The target is gluconokinase from Alphaproteobacteria.

Target sequence: MAVCRSMLLVVMGVSGSGKTTIAQALARRLGLVFQDADDFHSAANIARMKAGIALTAADRAPWLATIAAWAKKQAESGQGGVLACSLLRRLYREQVLTGVPDRRLIYLRVKADILRARLEHRSGHFMPASLLDSQLATLEEPADTEHALTVDAGQSPDAVVAEIIRRL

Starting minibinder sequence: DEEERERLRKRLEKLFRDLMEYLEAQGDKEKIEWLRKQKEVVEKRFKERGYTKEVFKEAIEELIIFFPQ

Co-folded model of the target and the binder:
Amino acid sequence: MAVCRSMLLVVMGVSGSGKTTIAQALARRLGLVFQDADDFHSAANIARMKAGIALTAADRAPWLATIAAWAKKQAESGQGGVLACSLLRRLYREQVLTGVPDRRLIYLRVKADILRARLEHRSGHFMPASLLDSQLATLEEPADTEHALTVDAGQSPDAVVAEIIRRL
Amino acid sequence: DEEERERLRKRLEKLFRDLMEYLEAQGDKEKIEWLRKQKEVVEKRFKERGYTKEVFKEAIEELIIFFPQ
């Protein structure tokens, strides 16, 4: 549909929910560009981290503004896209999405025990379970007024993508 | 309210301890130094604004940038 090709999809969730995998697959299936919000942030924050400089609210504001500007540009141009962004807090969702036409918020919901199991099976860099627990404690699930498409992301990635496309 | 504040304080203290232990096991000196500085900033913010859910959530959002996934 022409609306789907111009739509901006925003995939949110905690670490381990599958945001990047699902967003990339959606972008491929729908012929849309994929964007990871972390790409807007990581270069400057990596440099500050290497310099031992703490991150503050003042450092977050430019990052959120960049994401919001990208989202608005993609929606207004009609190019659309699929954005992967944690967006755990409602305030940040409002900052990114306010004034963005023809967009859909997709919330990947996963039970904590499944998230923990996924984290333990990822070899290389284990994040401590307490960081996952803190993300879950920080998460403000979308309110009904946000009209999020909430999907059980305990399913396989293919099943999650198929469900999202069916319900769009 | 005071019980919730104490719970948030304890959760944050455990988180910083666990993250530090994780980074020390990795031998990642740059991230260890960053985490020390981040902890100081976050603790000062809590002392000035109190252990509220909002300040806790701000702190977690700052920390999760460290572990993009």

All structures and outcomes here are computational predictions, and none has been confirmed by experiment.

## Trial 1: I60L

In the binder's third helix, I60 rests against target S134, Q135 and T138. Can its isomer leucine do the same job?

I60L ranks worse, so the starting sequence remains the working design. The variant cannot be placed reliably on the target. Since size and hydrophobicity hardly change, the site probably prefers the way isoleucine branches close to the backbone.

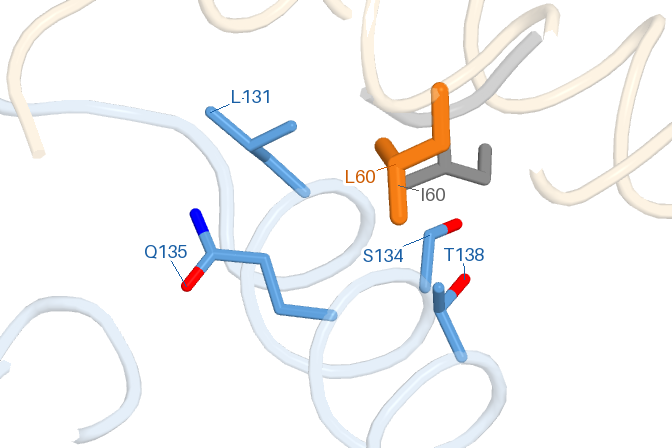
I60L beside target L131, S134, Q135 and T138, with the old side chain gray, the new one orange and target residues blue. Dashes in these pictures mark polar contacts in a single prediction; the text counts only contacts that most of the models share.

## Trial 2: L19R

Binder L19, in helix 1, touches target P128 and L131. What happens with L19R?

The variant ranks far worse and is dropped. Its binding geometry is uncertain, but a long, charged side chain is likely a poor partner for these nonpolar residues.

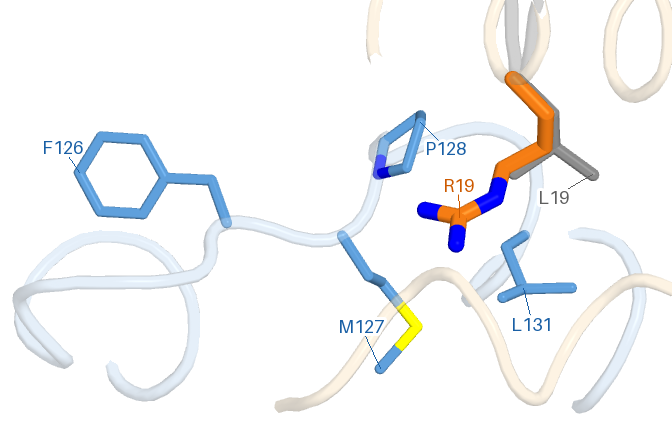
L19R laid onto the earlier design's pose, near target F126, M127, P128 and L131.

## Trial 3: W34M

In helix 2, binder W34 lies against target M49 and hydrogen-bonds to the backbone of target I53. How does W34M compare?

It underperforms in silico, and W34 stays. No dependable pose emerges, though methionine lacks both the broad ring and the NH donor of tryptophan, and either loss could matter.

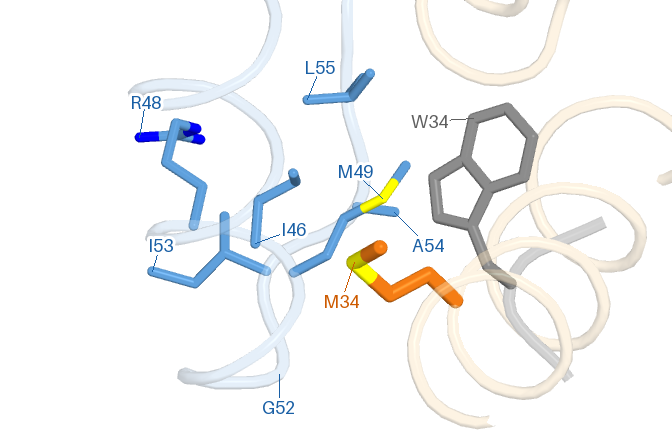
W34M among target M49, G52, I53, A54 and L55.

## Trial 4: K37N/I65M

Binder K37 in helix 2 only grazes target G52 and A54, while I65 in helix 3 contacts target H41 and L55. What does K37N/I65M do?

The pair ranks better and enters the working design. N37 hydrogen-bonds to the backbone of target G52, and M65 meets target H41 and R60. Binder I64 also gains contact with target L131, and binder F66 with target N45 and I46. The short amide and the flexible methionine may each fit better, but their contributions cannot be separated.

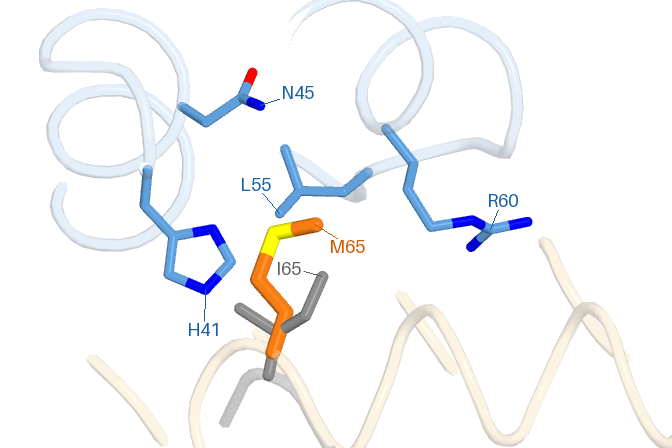
I65M with target H41, N45, L55 and R60.

## Trial 5: P68N/Q69E

In the binder's tail, P68 brushes target S15 and M127, and Q69 hydrogen-bonds to that same serine. How does P68N/Q69E fare?

It is predicted to be damaging and is not kept. N68 takes over the bond to target S15, while E69 lies against target M49. Elsewhere, binder E30, K31 and F56 lose contacts, W34 gains some, and K57 sits near the like charge of target R89. This rearrangement may cost more than it returns, though neither substitution can be blamed alone.

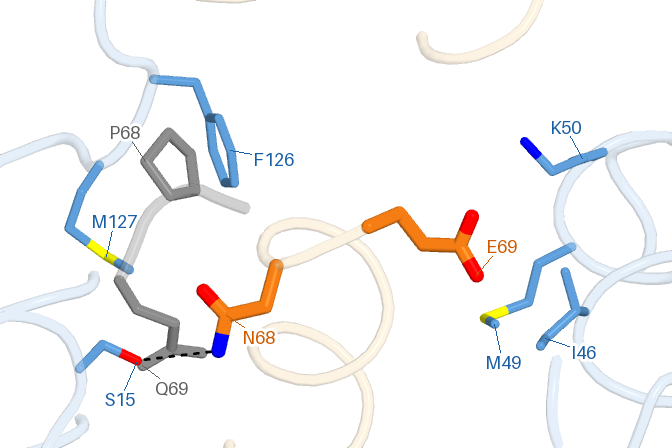
P68N/Q69E, with the old binder laid onto the new pose, near target S15, M49 and M127.

## Trial 6: E61S

Binder E61, in helix 3, presses against target R60, R89 and Y92. What follows when E61S shortens it and removes its charge?

The substitution is predicted to stabilize the complex and is carried forward. S61 still touches target Y92 and now hydrogen-bonds to it, although binder L19 and I64 lose contact with target L131. A small hydroxyl group seems to suit this spot better than a carboxylate, despite the nearby arginines.

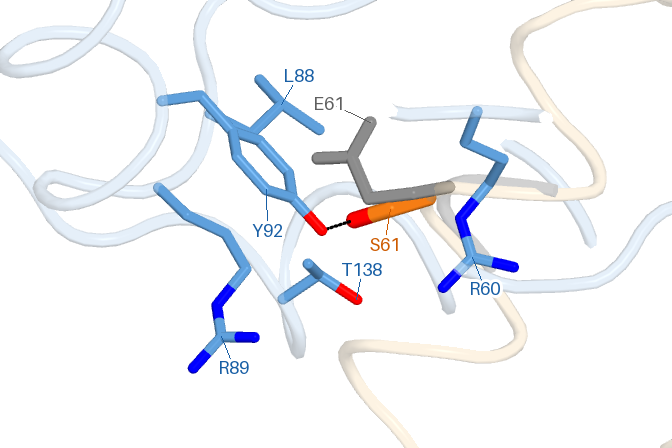
E61S surrounded by target R60, L88, R89, Y92 and T138.

## Trial 7: F66L

Near the end of helix 3, binder F66 contacts target N45, M49 and L55. What is the effect of F66L?

It ranks worse, so F66 remains. Leucine finds no lasting contact with the target, and binder K14, D18 and K31 lose contacts, although W34 picks up target L55. The smaller side chain probably cannot span the gap that the ring fills.

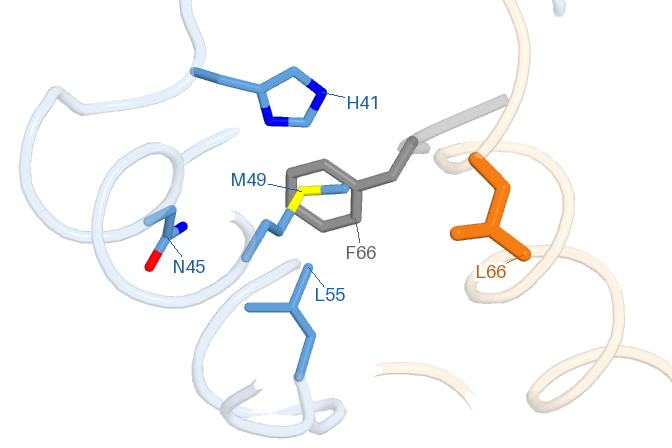
F66L beside target H41, N45, M49 and L55.

## Trial 8: L19Y

Binder L19 now leans only on target P128. How does the aromatic substitution L19Y perform?

It underperforms by a wide margin in silico, and leucine stays. Y19 reaches both P128 and L131 on the target, while binder E33 loses target G52. These contacts do not explain so large a drop. As with arginine, extra bulk and polarity may be unwelcome here.

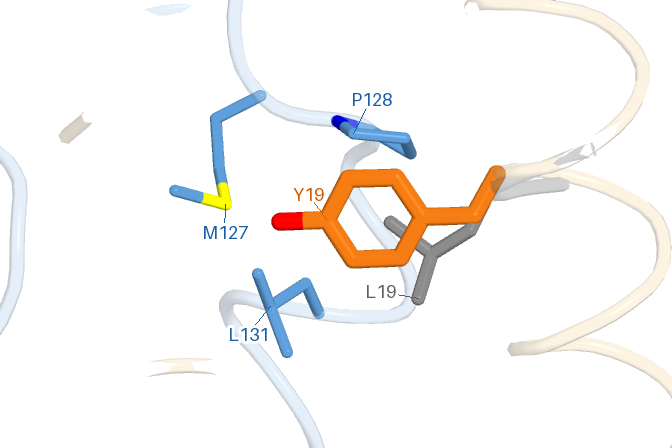
L19Y with target M127, P128 and L131.

## Trial 9: L15W

One turn earlier in helix 1, binder L15 sits against target S130 and L131. What does L15W bring?

It is predicted to be severely damaging and is discarded. No trustworthy pose is available, but the large ring plausibly crowds the space between the binder and target helices.

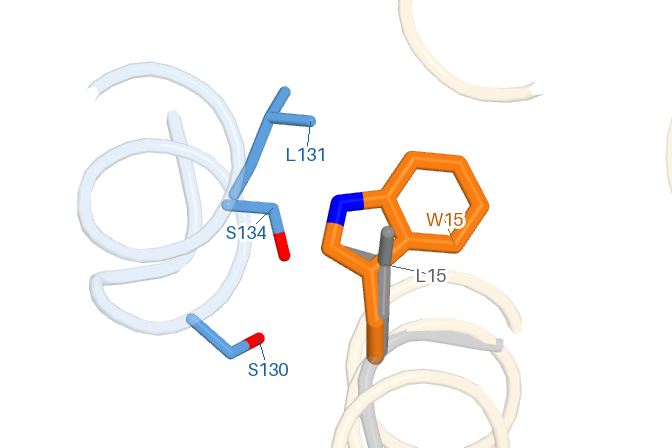
L15W overlaid on the earlier design's pose, by target S130, L131 and S134.

## Trial 10: R11D/L15R

Also in helix 1, binder R11 touches target A137, next to where L15 meets target S130 and L131. How does R11D/L15R rank?

It ranks far worse, and neither substitution is kept. The new contacts cannot be read with confidence. Shortening position 11 and reversing its charge could hurt, as could putting a charge beside target L131, and this trial cannot tell the two apart.

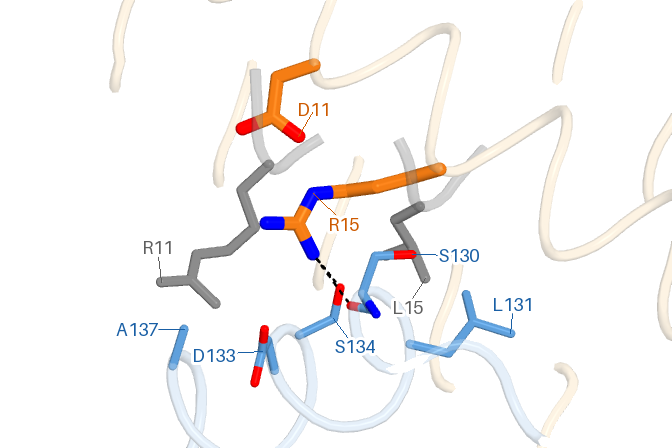
R11D/L15R facing target S130, L131, D133, S134 and A137.

## Trial 11: R45Q

Binder R45, in helix 2, makes only glancing contact with target L55. Does R45Q make a difference?

It is predicted to be tolerated, ranking about the same, and the working design keeps R45. Q45 has no consistent target partner, while binder Q69 gains a hydrogen bond to target S86. Position 45 appears peripheral.

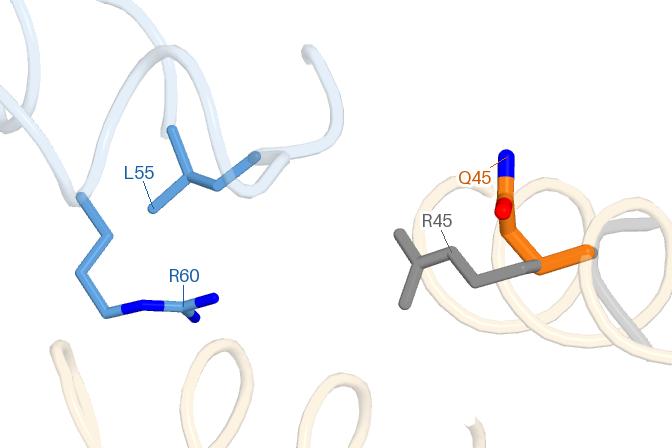
R45Q near target L55 and R60.

## Trial 12: P68G

In the tail, binder P68 now skims target D38 and M127. What happens when P68G removes its rigid ring?

The variant outperforms the working design in silico and replaces it. G68 itself only brushes target S15 and D38. However, binder W34 and E62 gain contact with target L55, and M65 with target D59, while binder E30, K31 and E33 lose contacts. A more flexible tail may let the neighboring interface settle more favorably.

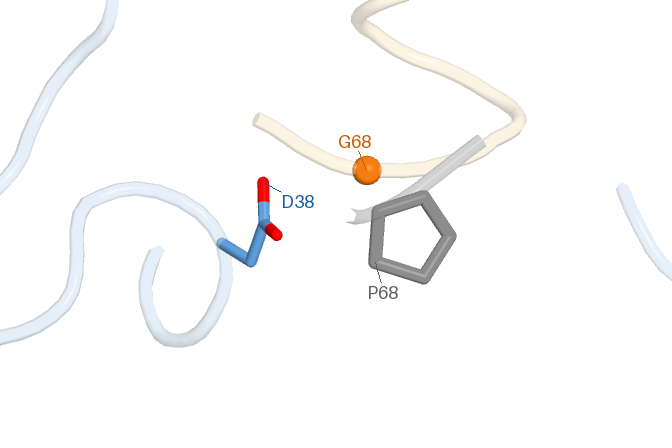
P68G next to target D38.

## Trial 13: E30S

Binder E30, in helix 2, scarcely reaches target K50. What comes of E30S?

The ranking is essentially unchanged, so E30 stays. Serine lightly touches target K50 and G52, and binder W34 adds packing against target I53. Any attraction between the glutamate and the lysine seems to contribute little.

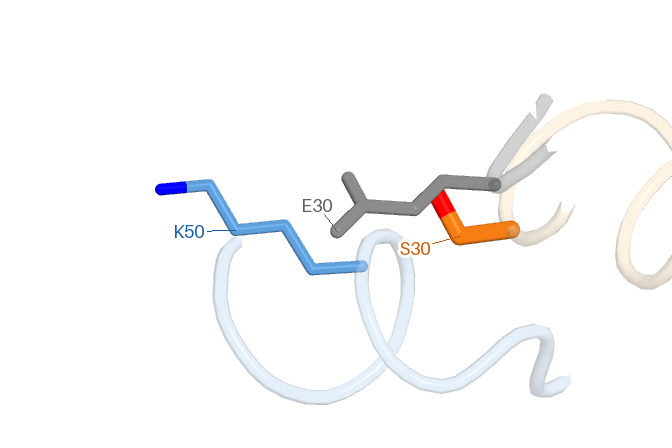
E30S next to target K50.

## Trial 14: E62D

In helix 3, binder E62 lies along target L55 and T56 and forms a salt bridge with target R60. How does E62D, shorter by one carbon, compare?

It ranks about level, and E62 is retained. Aspartate keeps the salt bridge but gives up the packing, which suggests that charge matters more than length here.

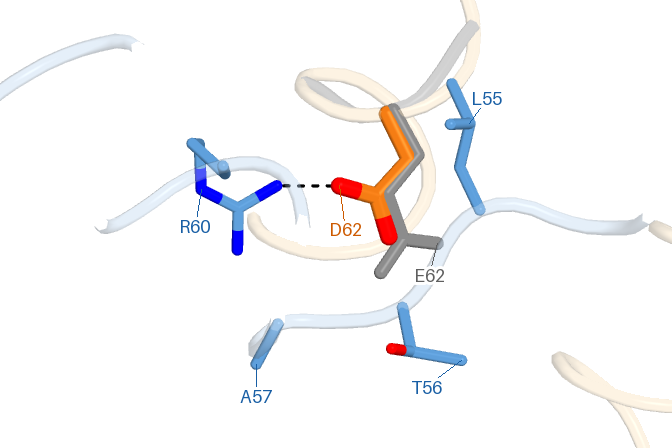
E62D with target L55, T56, A57 and R60.

## Trial 15: L15Y/Q38F

Binder L15 contacts target S130 and L131, while Q38 in helix 2 touches target A54 and L55 and hydrogen-bonds to the latter's backbone. What does L15Y/Q38F do?

The pair is predicted to destabilize the complex greatly and is set aside. The binder's placement is unreliable. Tyrosine may crowd position 15, as proposed for tryptophan, and phenylalanine cannot make glutamine's hydrogen bond, but neither effect is isolated.

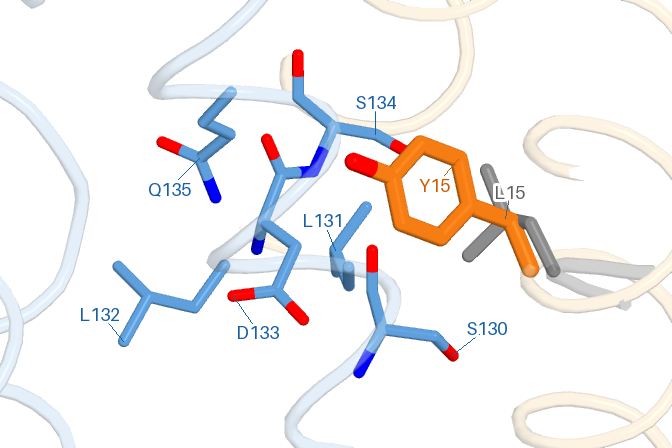
L15Y laid onto the earlier design's pose, alongside target S130 through Q135.

## Trial 16: R11L

Binder R11 rests on the small, nonpolar target A137. How does R11L fare there?

It ranks far worse, so arginine stays. L11 contacts target D133 and S134 instead. Binder F56, K57 and I60 lose their respective contacts with target S134, T138 and Q135, although binder E30, W34 and I64 gain others. Arginine's reach or charge may help align the binder along this target helix, which would also fit the R11D/L15R result.

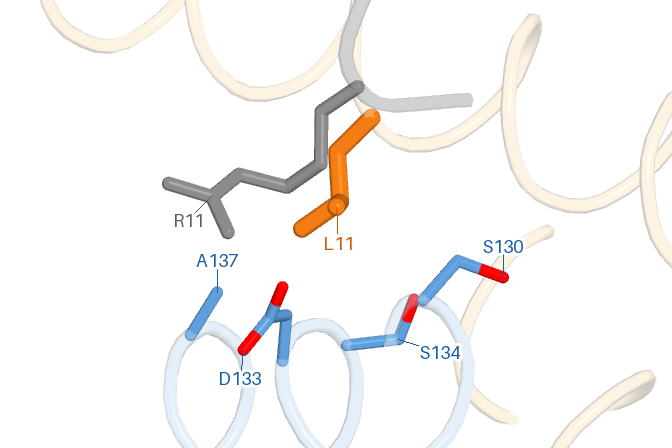
R11L facing target S130, D133, S134 and A137.

## Trial 17: V41W

Binder V41, in helix 2, sits against target A54. What is the effect of enlarging it with V41W?

The variant underperforms in silico and is not adopted. W41 touches target A54 and T56, and binder F66 gains target L55. However, binder Q38 loses its packing with that leucine, and E62 loses its salt bridge to target R60. The ring probably makes room for itself at its neighbors' expense.

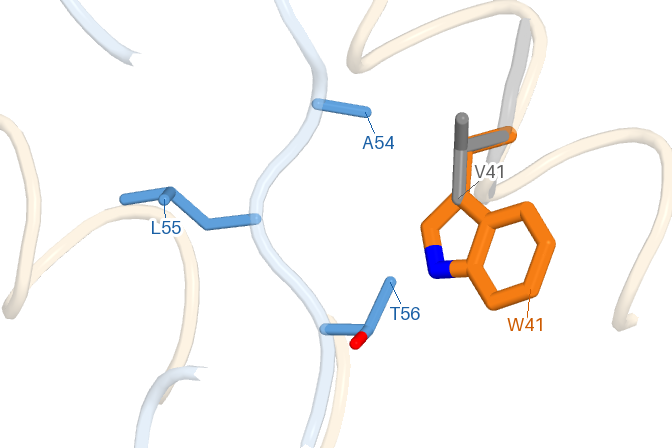
V41W beside target A54, L55 and T56.

## The resulting design

Which design ranks best overall?

It is the working design from trial 12, carrying K37N/E61S/I65M/P68G. It ranks far better than the start, and its interface is predicted with confidence.

Final sequence: DEEERERLRKRLEKLFRDLMEYLEAQGDKEKIEWLRNQKEVVEKRFKERGYTKEVFKEAISELIMFFGQ

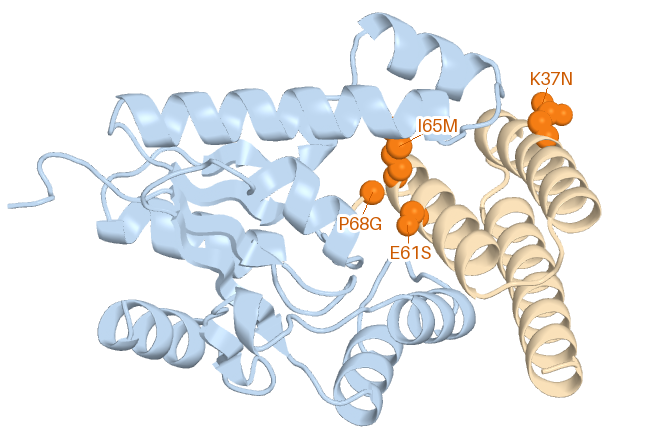
The final complex, with the target pale blue, the binder pale orange and the side chains changed by K37N/E61S/I65M/P68G as orange spheres.

## What does this target want from a binder?

In binder helix 1, the predictions favor leucines at 15 and 19, facing the target's P128 to L131 stretch, and arginine at 11, reaching target A137. Every one of the largest setbacks involves these positions, so bulkier or charged replacements for the leucines are best avoided, as is losing the arginine.

In helix 2, they favor side chains that hydrogen-bond to the backbone of the target's G52 to L55 loop: W34, N37 and Q38, although only W34 is tested alone. At position 41, compact valine is preferred to tryptophan.

In helix 3, they favor isoleucine at 60, a small hydroxyl at 61 for target Y92, and an aromatic ring at 66 by target M49. Either acid serves at 62, opposite target R60. Methionine at 65, near target H41 and W63, is predicted to be advantageous together with N37, and the tail does better with glycine than proline at 68.

Binder positions 30 and 45, at the margins, tolerate the neutral polar residues tried. Extra contacts alone are a poor guide, since larger side chains at 19 and 41 touch more of the target yet rank worse.